Substitutions in a minibinder against a MarR family regulator

The binder covered a patch of helices, strands and loops on a MarR family EPS-associated transcriptional regulator from Burkholderiales, a surface where leucines and aromatic rings lay among polar and positively charged side chains. All structures and outcomes described here were computed, not measured.

Target sequence: MPELSSPSAEHSAHLELLRVLEQHPEYSQRQLSRAMGVSLGKTHYLLKALLGKGWVIAQNFQRNDSKLGYLYVLTPAGVSQRFRLTRAFLARKEAEYKMLQTEIATLKGELMGRDEASPSSTAAEFKASHLT

Starting binder, 82 residues: SRLVEEAERDLEEMERNLEEALRRGDPEDIEEVAVVFSVAVEKYLSRIAEAGIDDERARRLIRRLRRFLERLEREGEKAERQ

Predicted structure:
Amino acid sequence: MPELSSPSAEHSAHLELLRVLEQHPEYSQRQLSRAMGVSLGKTHYLLKALLGKGWVIAQNFQRNDSKLGYLYVLTPAGVSQRFRLTRAFLARKEAEYKMLQTEIATLKGELMGRDEASPSSTAAEFKASHLT
Amino acid sequence: SRLVEEAERDLEEMERNLEEALRRGDPEDIEEVAVVFSVAVEKYLSRIAEAGIDDERARRLIRRLRRFLERLEREGEKAERQ
């Protein structure tokens, strides 16, 4: 796993909000909160961040009954960032998948080796290596 | 200056829109107005600071913007509790 991913948690939250808004620009903060499974306060913080970066703009529109609402529409910069963040997220997940494949192969090999070899000899070596 | 005149106009419009949202009493409208206008106000405060404008009109405007920002935070938090 990349150990340089301290900013990646914030980028993952930005990606999630951008993805929801792309499909549902009409969602309110409460609907966004429910869709992302995060608190209303965190939703407020994230939406404020995207608006401040210029990745999203708020557009007034007139609803029936003359009630005003907002659409949160991705800007060209926001669309570019959504794809950049998606590519970065995909690259991390592909690396994780490859590592998991290798790990599974190793474990399968250990189990096949254990079935053909003395378990007591293998257990003694394994125990010694875990003391460090 | 052009920036100060722009900000004054936008602030007056934002104040009217907040008051209209408060009169309607829909918490979701108030929440949305609070987040949208707080970003706009913070952006103006940053732009005025960067421009180095320090005349009497600008100092008065900065005070009005900060007061409005505090109001937006209060009303937004109040609406969240409804």

The binder's second helix made most of the contacts. Each mutant was made from, and compared with, the working design, meaning the best so far. All substitutions were in the binder.

The first mutant combined Asp26Glu, at a loop position without steady target contact, with Val39Phe, where the second-helix valine rested on target Lys48 and Leu51. It ranked far lower. No reliable binding pose emerged, possibly because the ring was too large for the valine's space.

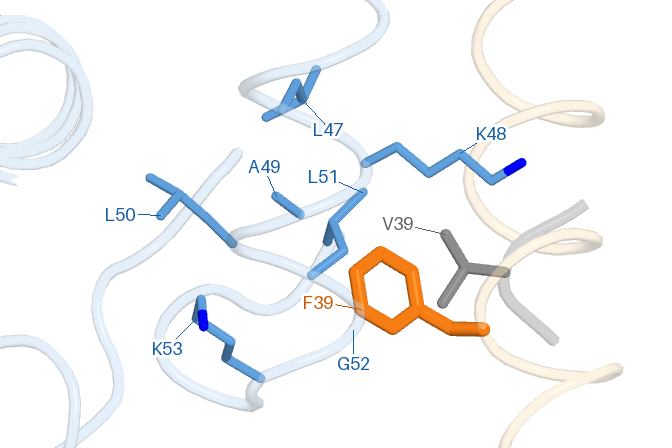
Val39Phe overlaid on the earlier pose near target Lys48 and Leu51, with the old side chain gray, the new one orange and target residues blue. These views use one predicted model apiece and draw its polar contacts as dashes; the discussion ignores those that don't recur across predictions.

Glu28Ile and Val36Ala altered two second-helix residues, a glutamate lying against target Arg30 and a valine against target Ala58 and Tyr70. The pair was predicted to be strongly deleterious. The binder could not be placed with confidence, and losing either the charge or the nonpolar bulk could have been responsible.

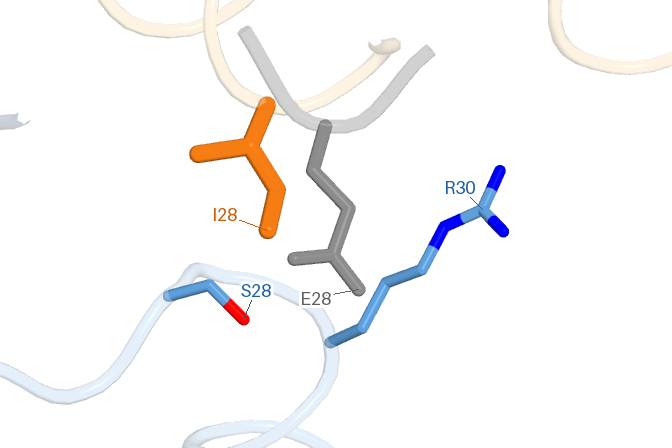
Glu28Ile overlaid on the earlier pose beside target Ser28 and Arg30.

In the same helix, Asp29Val replaced an aspartate that grazed target Leu68, and Glu31Leu a glutamate salt-bridged to target Arg30. This mutant ranked higher and became the working design. Val29 packed against Leu68, while Leu31 lost the bridge but kept a backbone hydrogen bond to target Gln29. Binder Arg24 also reached target Ser66, and binder Glu28 hydrogen-bonded to target Ser28. A nonpolar partner plausibly suited Leu68, though neither substitution was tested alone.

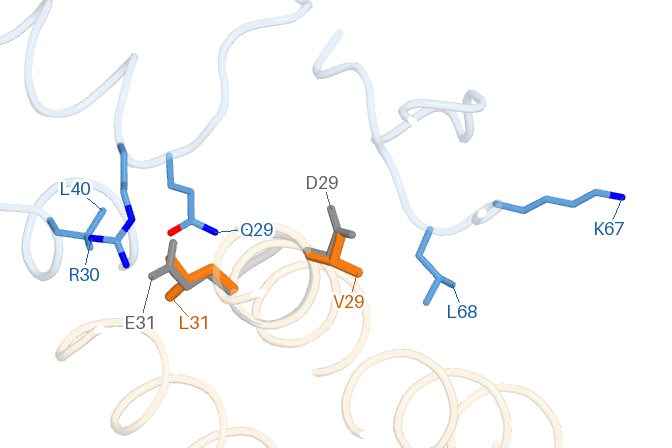
Asp29Val and Glu31Leu with target Gln29, Arg30 and Leu68.

Glu32Lys reversed the charge of a second-helix residue that touched target Ser28 and hydrogen-bonded to target Tyr72 and the Gln29 backbone. The prediction put it far behind, without a credible pose. Lysine's side chain cannot accept hydrogen bonds, which probably left this polar site unsatisfied.

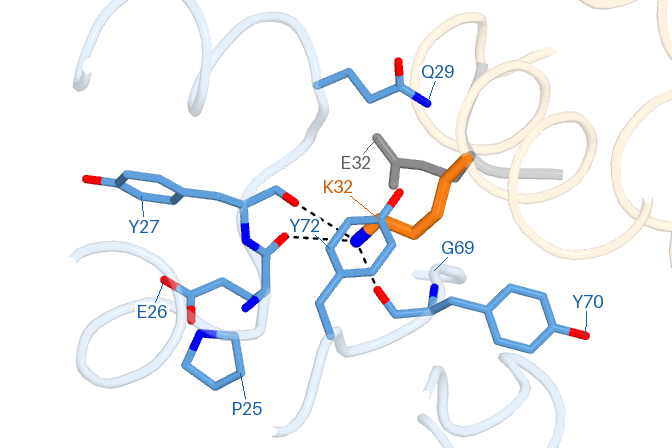
Glu32Lys with target Gln29, Tyr70 and Tyr72.

Leu31Glu restored the glutamate at a position bonded through its backbone to target Gln29, while Val35Ala shortened a second-helix side chain resting on target His44 and Lys48. Together they were predicted to stabilize the complex, and both were kept. The bridge to target Arg30 returned, binder Glu32 gained contact with target Tyr70, and binder Arg24 stopped packing on target Ser66. Ala35 only brushed the target. The gain may have reflected the recovered charge pair, relief of crowding, or both.

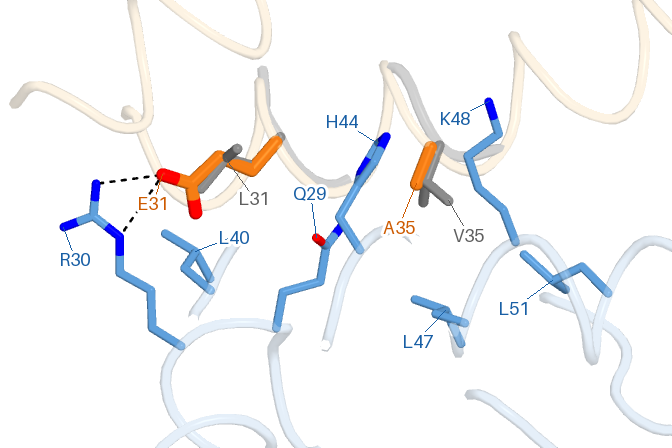
Leu31Glu and Val35Ala with target Arg30, His44 and Lys48.

In the third helix, Glu80Leu changed a residue lying against target Leu40. It came out ahead in the prediction and joined the working design. The leucine reached both Leu40 and target His44, and this nonpolar packing apparently outweighed the loss of a salt bridge between binder Glu42 and target Lys48.

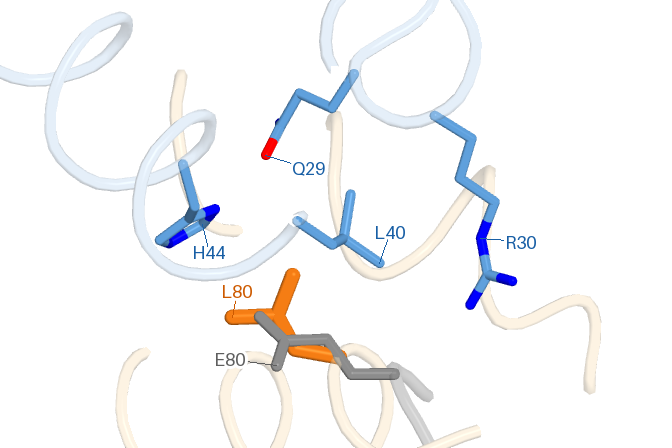
Glu80Leu with target Leu40 and His44.

Glu28Asp shortened the glutamate touching target Ser28 and Arg30, and Val33Ile enlarged a second-helix valine on target Phe61. The mutant ranked much lower. Asp28 formed a salt bridge with Arg30 but left Ser28, and Ile33 exchanged Phe61 for a faint contact with target Tyr70. Binder Val29 and Glu32 lost contacts too, suggesting that two conservative changes had together shifted the helix.

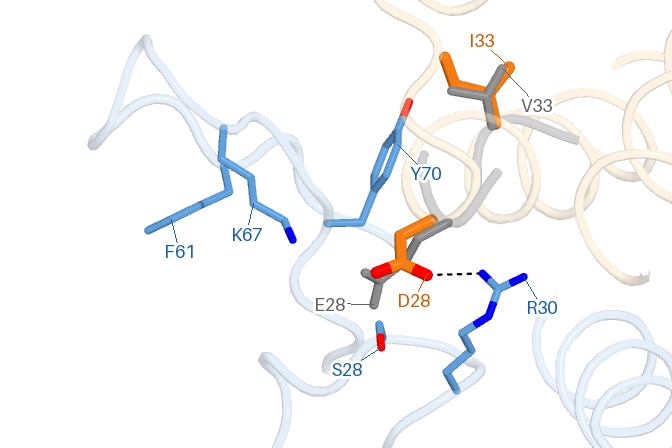
Glu28Asp and Val33Ile with target Ser28, Arg30, Phe61 and Tyr70.

Ala35Phe put a ring where alanine skimmed target Gln29, His44, Leu47, Lys48 and Leu51, while Leu80Glu removed the leucine on target Leu40 and His44. This was predicted to destabilize the complex greatly, and no dependable pose was found. Undoing the earlier gain at position 80 probably contributed, and the ring may have added crowding.

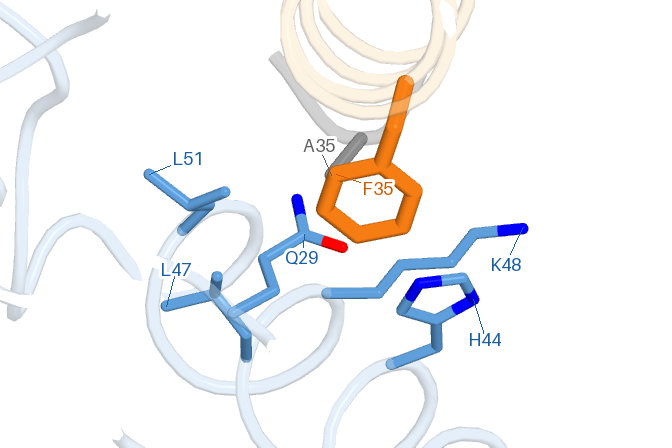
Ala35Phe with target His44, Leu47, Lys48 and Leu51.

Ser46Asp added a charge further along the second helix, where the serine had no lasting target contact. It was predicted to be neutral and was not kept. The aspartate found no partner either, which likely explained the indifference.

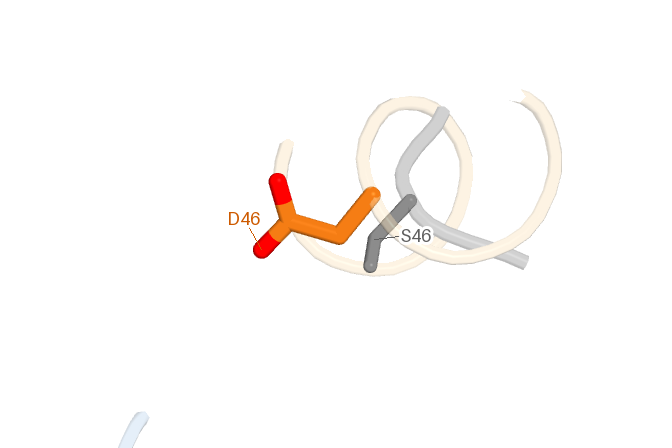
Ser46Asp, with no target residue near enough to be drawn.

Glu32Asp shortened the acid nestled among target Ser28, Gln29, Tyr70 and Tyr72. It ranked about level, so the working design retained glutamate. Aspartate still touched both tyrosines and hydrogen-bonded to Tyr72, but lost Ser28 and Gln29, and binder Glu28 also let go of Ser28. Set beside the lysine result, this suggested that an acid reaching Tyr72 mattered more than those other contacts.

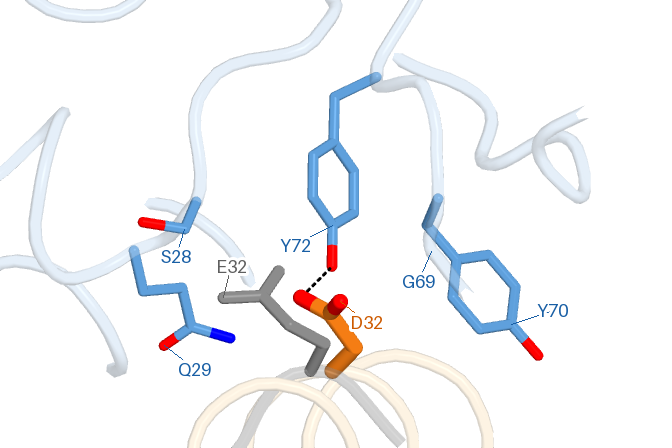
Glu32Asp with target Ser28, Gln29, Tyr70 and Tyr72.

Ala34Thr and Ala35Trp enlarged adjacent alanines, the first just reaching target His44 and the second lightly touching His44 and its neighbors. The pair came out far behind in the prediction, with no trustworthy pose. Tryptophan was plausibly too big to fit against the target helix, although the threonine's effect could not be separated.

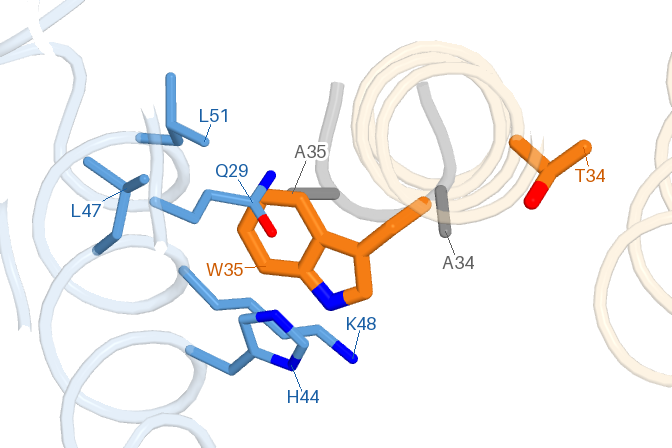
Ala34Thr and Ala35Trp with target His44, Leu47 and Lys48.

Asn17Trp replaced a first-helix residue that made no consistent contact with the target. It ranked lower. The tryptophan made none either, so the contacts did not explain the result.

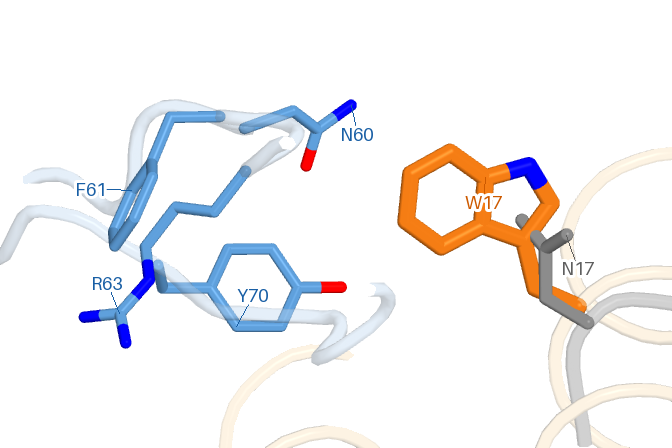
Asn17Trp with target Phe61, Arg63 and Tyr70.

Val39Gln exchanged the valine on target Lys48 and Leu51 for a longer, polar residue. It was predicted to be highly deleterious, leaving the binder's placement uncertain. Together with the earlier mutant containing Phe39, it pointed to a preference for a compact, nonpolar side chain.

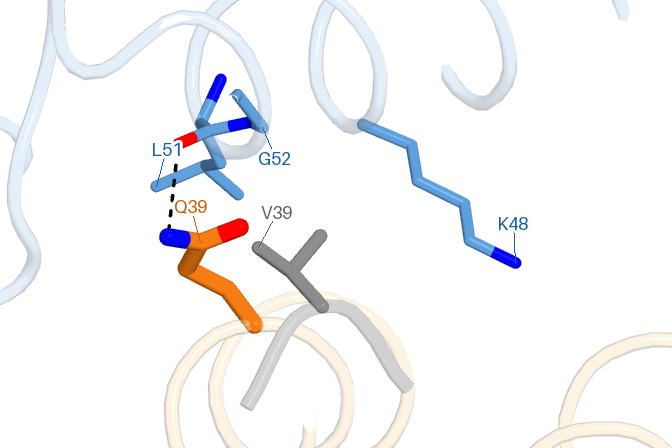
Val39Gln with target Lys48, Leu51 and Gly52.

Asn17Asp, at the noncontacting first-helix position, was paired with Val36Met, where valine sat on target Ala58, Tyr70 and Tyr72. The mutant ranked far lower and gave no convincing pose. Since mutants with smaller and longer residues at position 36 had both fared badly, valine may have fitted closely, but each carried a second substitution.

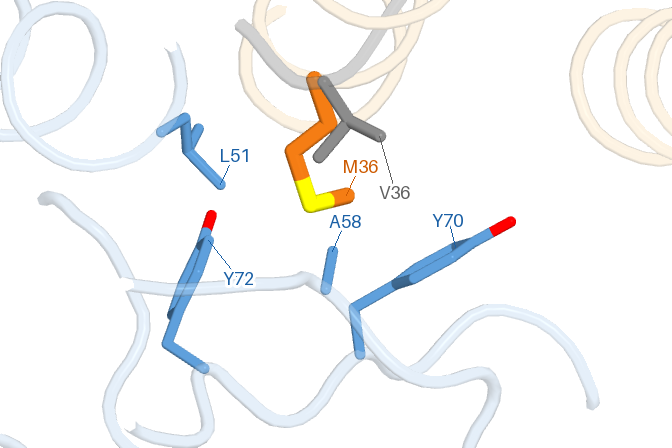
Val36Met with target Ala58, Tyr70 and Tyr72.

Arg24Glu reversed the charge of a first-helix arginine hydrogen-bonded to the backbone of target Ser66, and Ala35Phe again enlarged the alanine facing the target helix. A large destabilization of the complex was predicted, with no well-defined pose. Glutamate's side chain cannot donate that hydrogen bond, but the ring could equally have been the cause.

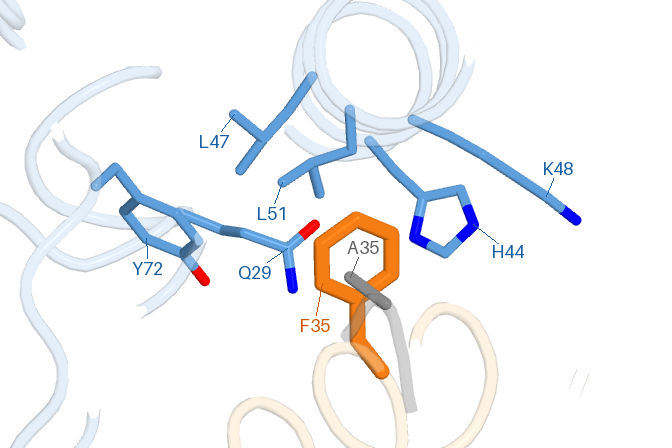
Ala35Phe with target Gln29, His44, Leu51 and Tyr72.

Glu28Tyr replaced the glutamate that hydrogen-bonded to target Ser28 and lay against target Arg30. It fell far behind in the prediction. Tyrosine retained only the Arg30 contact. Losing Ser28 had been tolerated in Glu32Asp, so that alone seemed insufficient. The mutants with isoleucine, aspartate and tyrosine here instead suggested that glutamate's charge and length both counted.

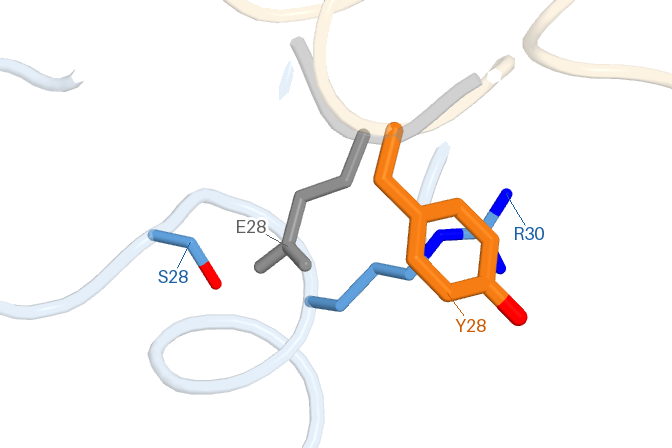
Glu28Tyr with target Ser28 and Arg30.

In the second helix, Ser38Tyr enlarged a serine that scarcely reached target Lys48, and Lys43Met replaced a lysine that touched target Gly52 and hydrogen-bonded to the target's Leu51 backbone. The combination ranked much lower, and its pose was unresolved. Added bulk or the missing amine could have accounted for this.

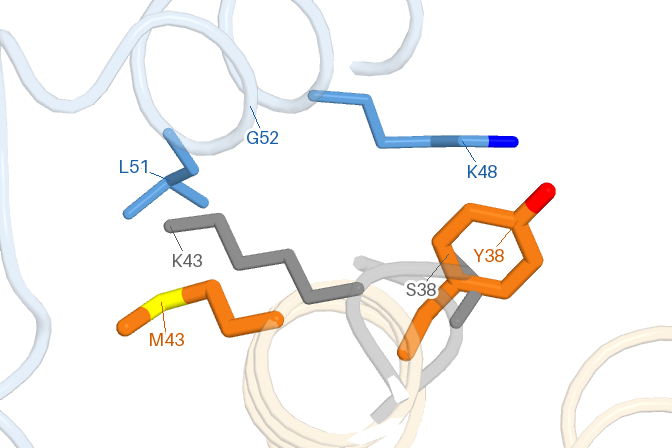
Ser38Tyr and Lys43Met with target Lys48, Leu51 and Gly52.

Ala35Phe was also made alone, at the alanine in light contact with target Gln29, His44, Leu47, Lys48 and Leu51. It was predicted to be strongly deleterious. The ring packed against all of them, and binder Glu28, Phe37 and Glu42 gained interactions with target Arg30, Tyr70 and Lys48, respectively. However, Glu28 lost target Ser28, and binder Glu31 lost its backbone hydrogen bond to target Gln29. The ring probably wedged the helix out of position, at a cost the new contacts did not repay.

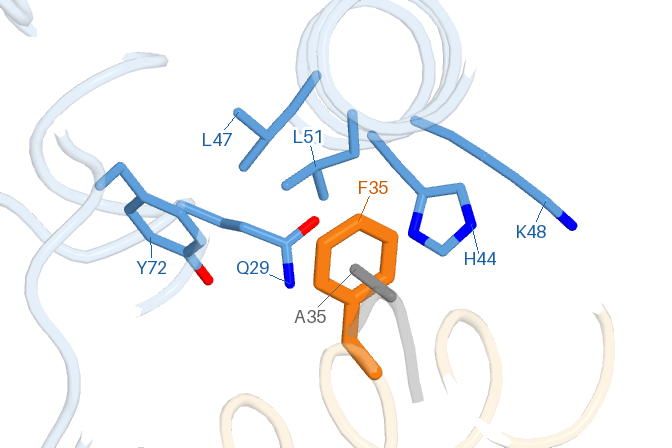
Ala35Phe with target Gln29, His44, Leu47, Lys48 and Leu51.

The best design carried Asp29Val, Val35Ala and Glu80Leu. It ranked far higher than the start, and its interface was predicted with confidence.

Final sequence: SRLVEEAERDLEEMERNLEEALRRGDPEVIEEVAAVFSVAVEKYLSRIAEAGIDDERARRLIRRLRRFLERLEREGEKALRQ

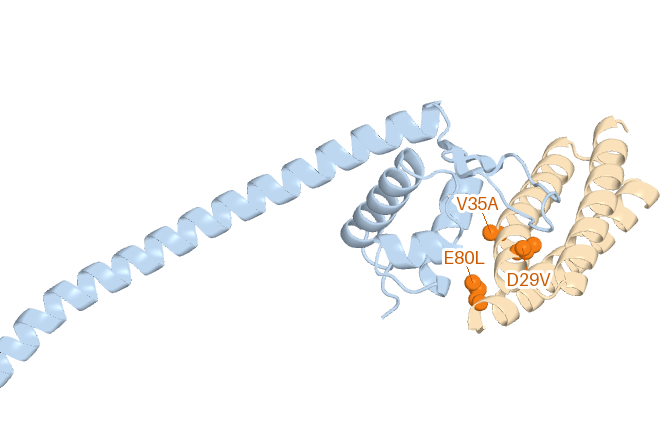
The final complex, with the target pale blue, the binder pale orange and side chains that differ from the start as orange spheres.

Overall, the predictions favored a binder helix with a compact nonpolar face: Val29 on target Leu68, Val33 on target Phe61, Val36 on target Ala58, Tyr70 and Tyr72, and Val39 on target Lys48 and Leu51. They preferred a small residue at binder position 35 and a leucine at 80 against target Leu40 and His44.

Beside this face they favored binder glutamates at 28 and 31 near target Arg30, and either acid at 32 to hydrogen-bond to target Tyr72. At the edges, binder Glu20 paired with target Arg63, while binder Arg24 and Lys43 bonded to the target backbone, though none of these was tested alone. The predictions argued against aromatic residues at 28 or 35, a positive charge at 32 and a longer polar residue at 39, and less certainly against resizing the valines at 33, 36 and 39.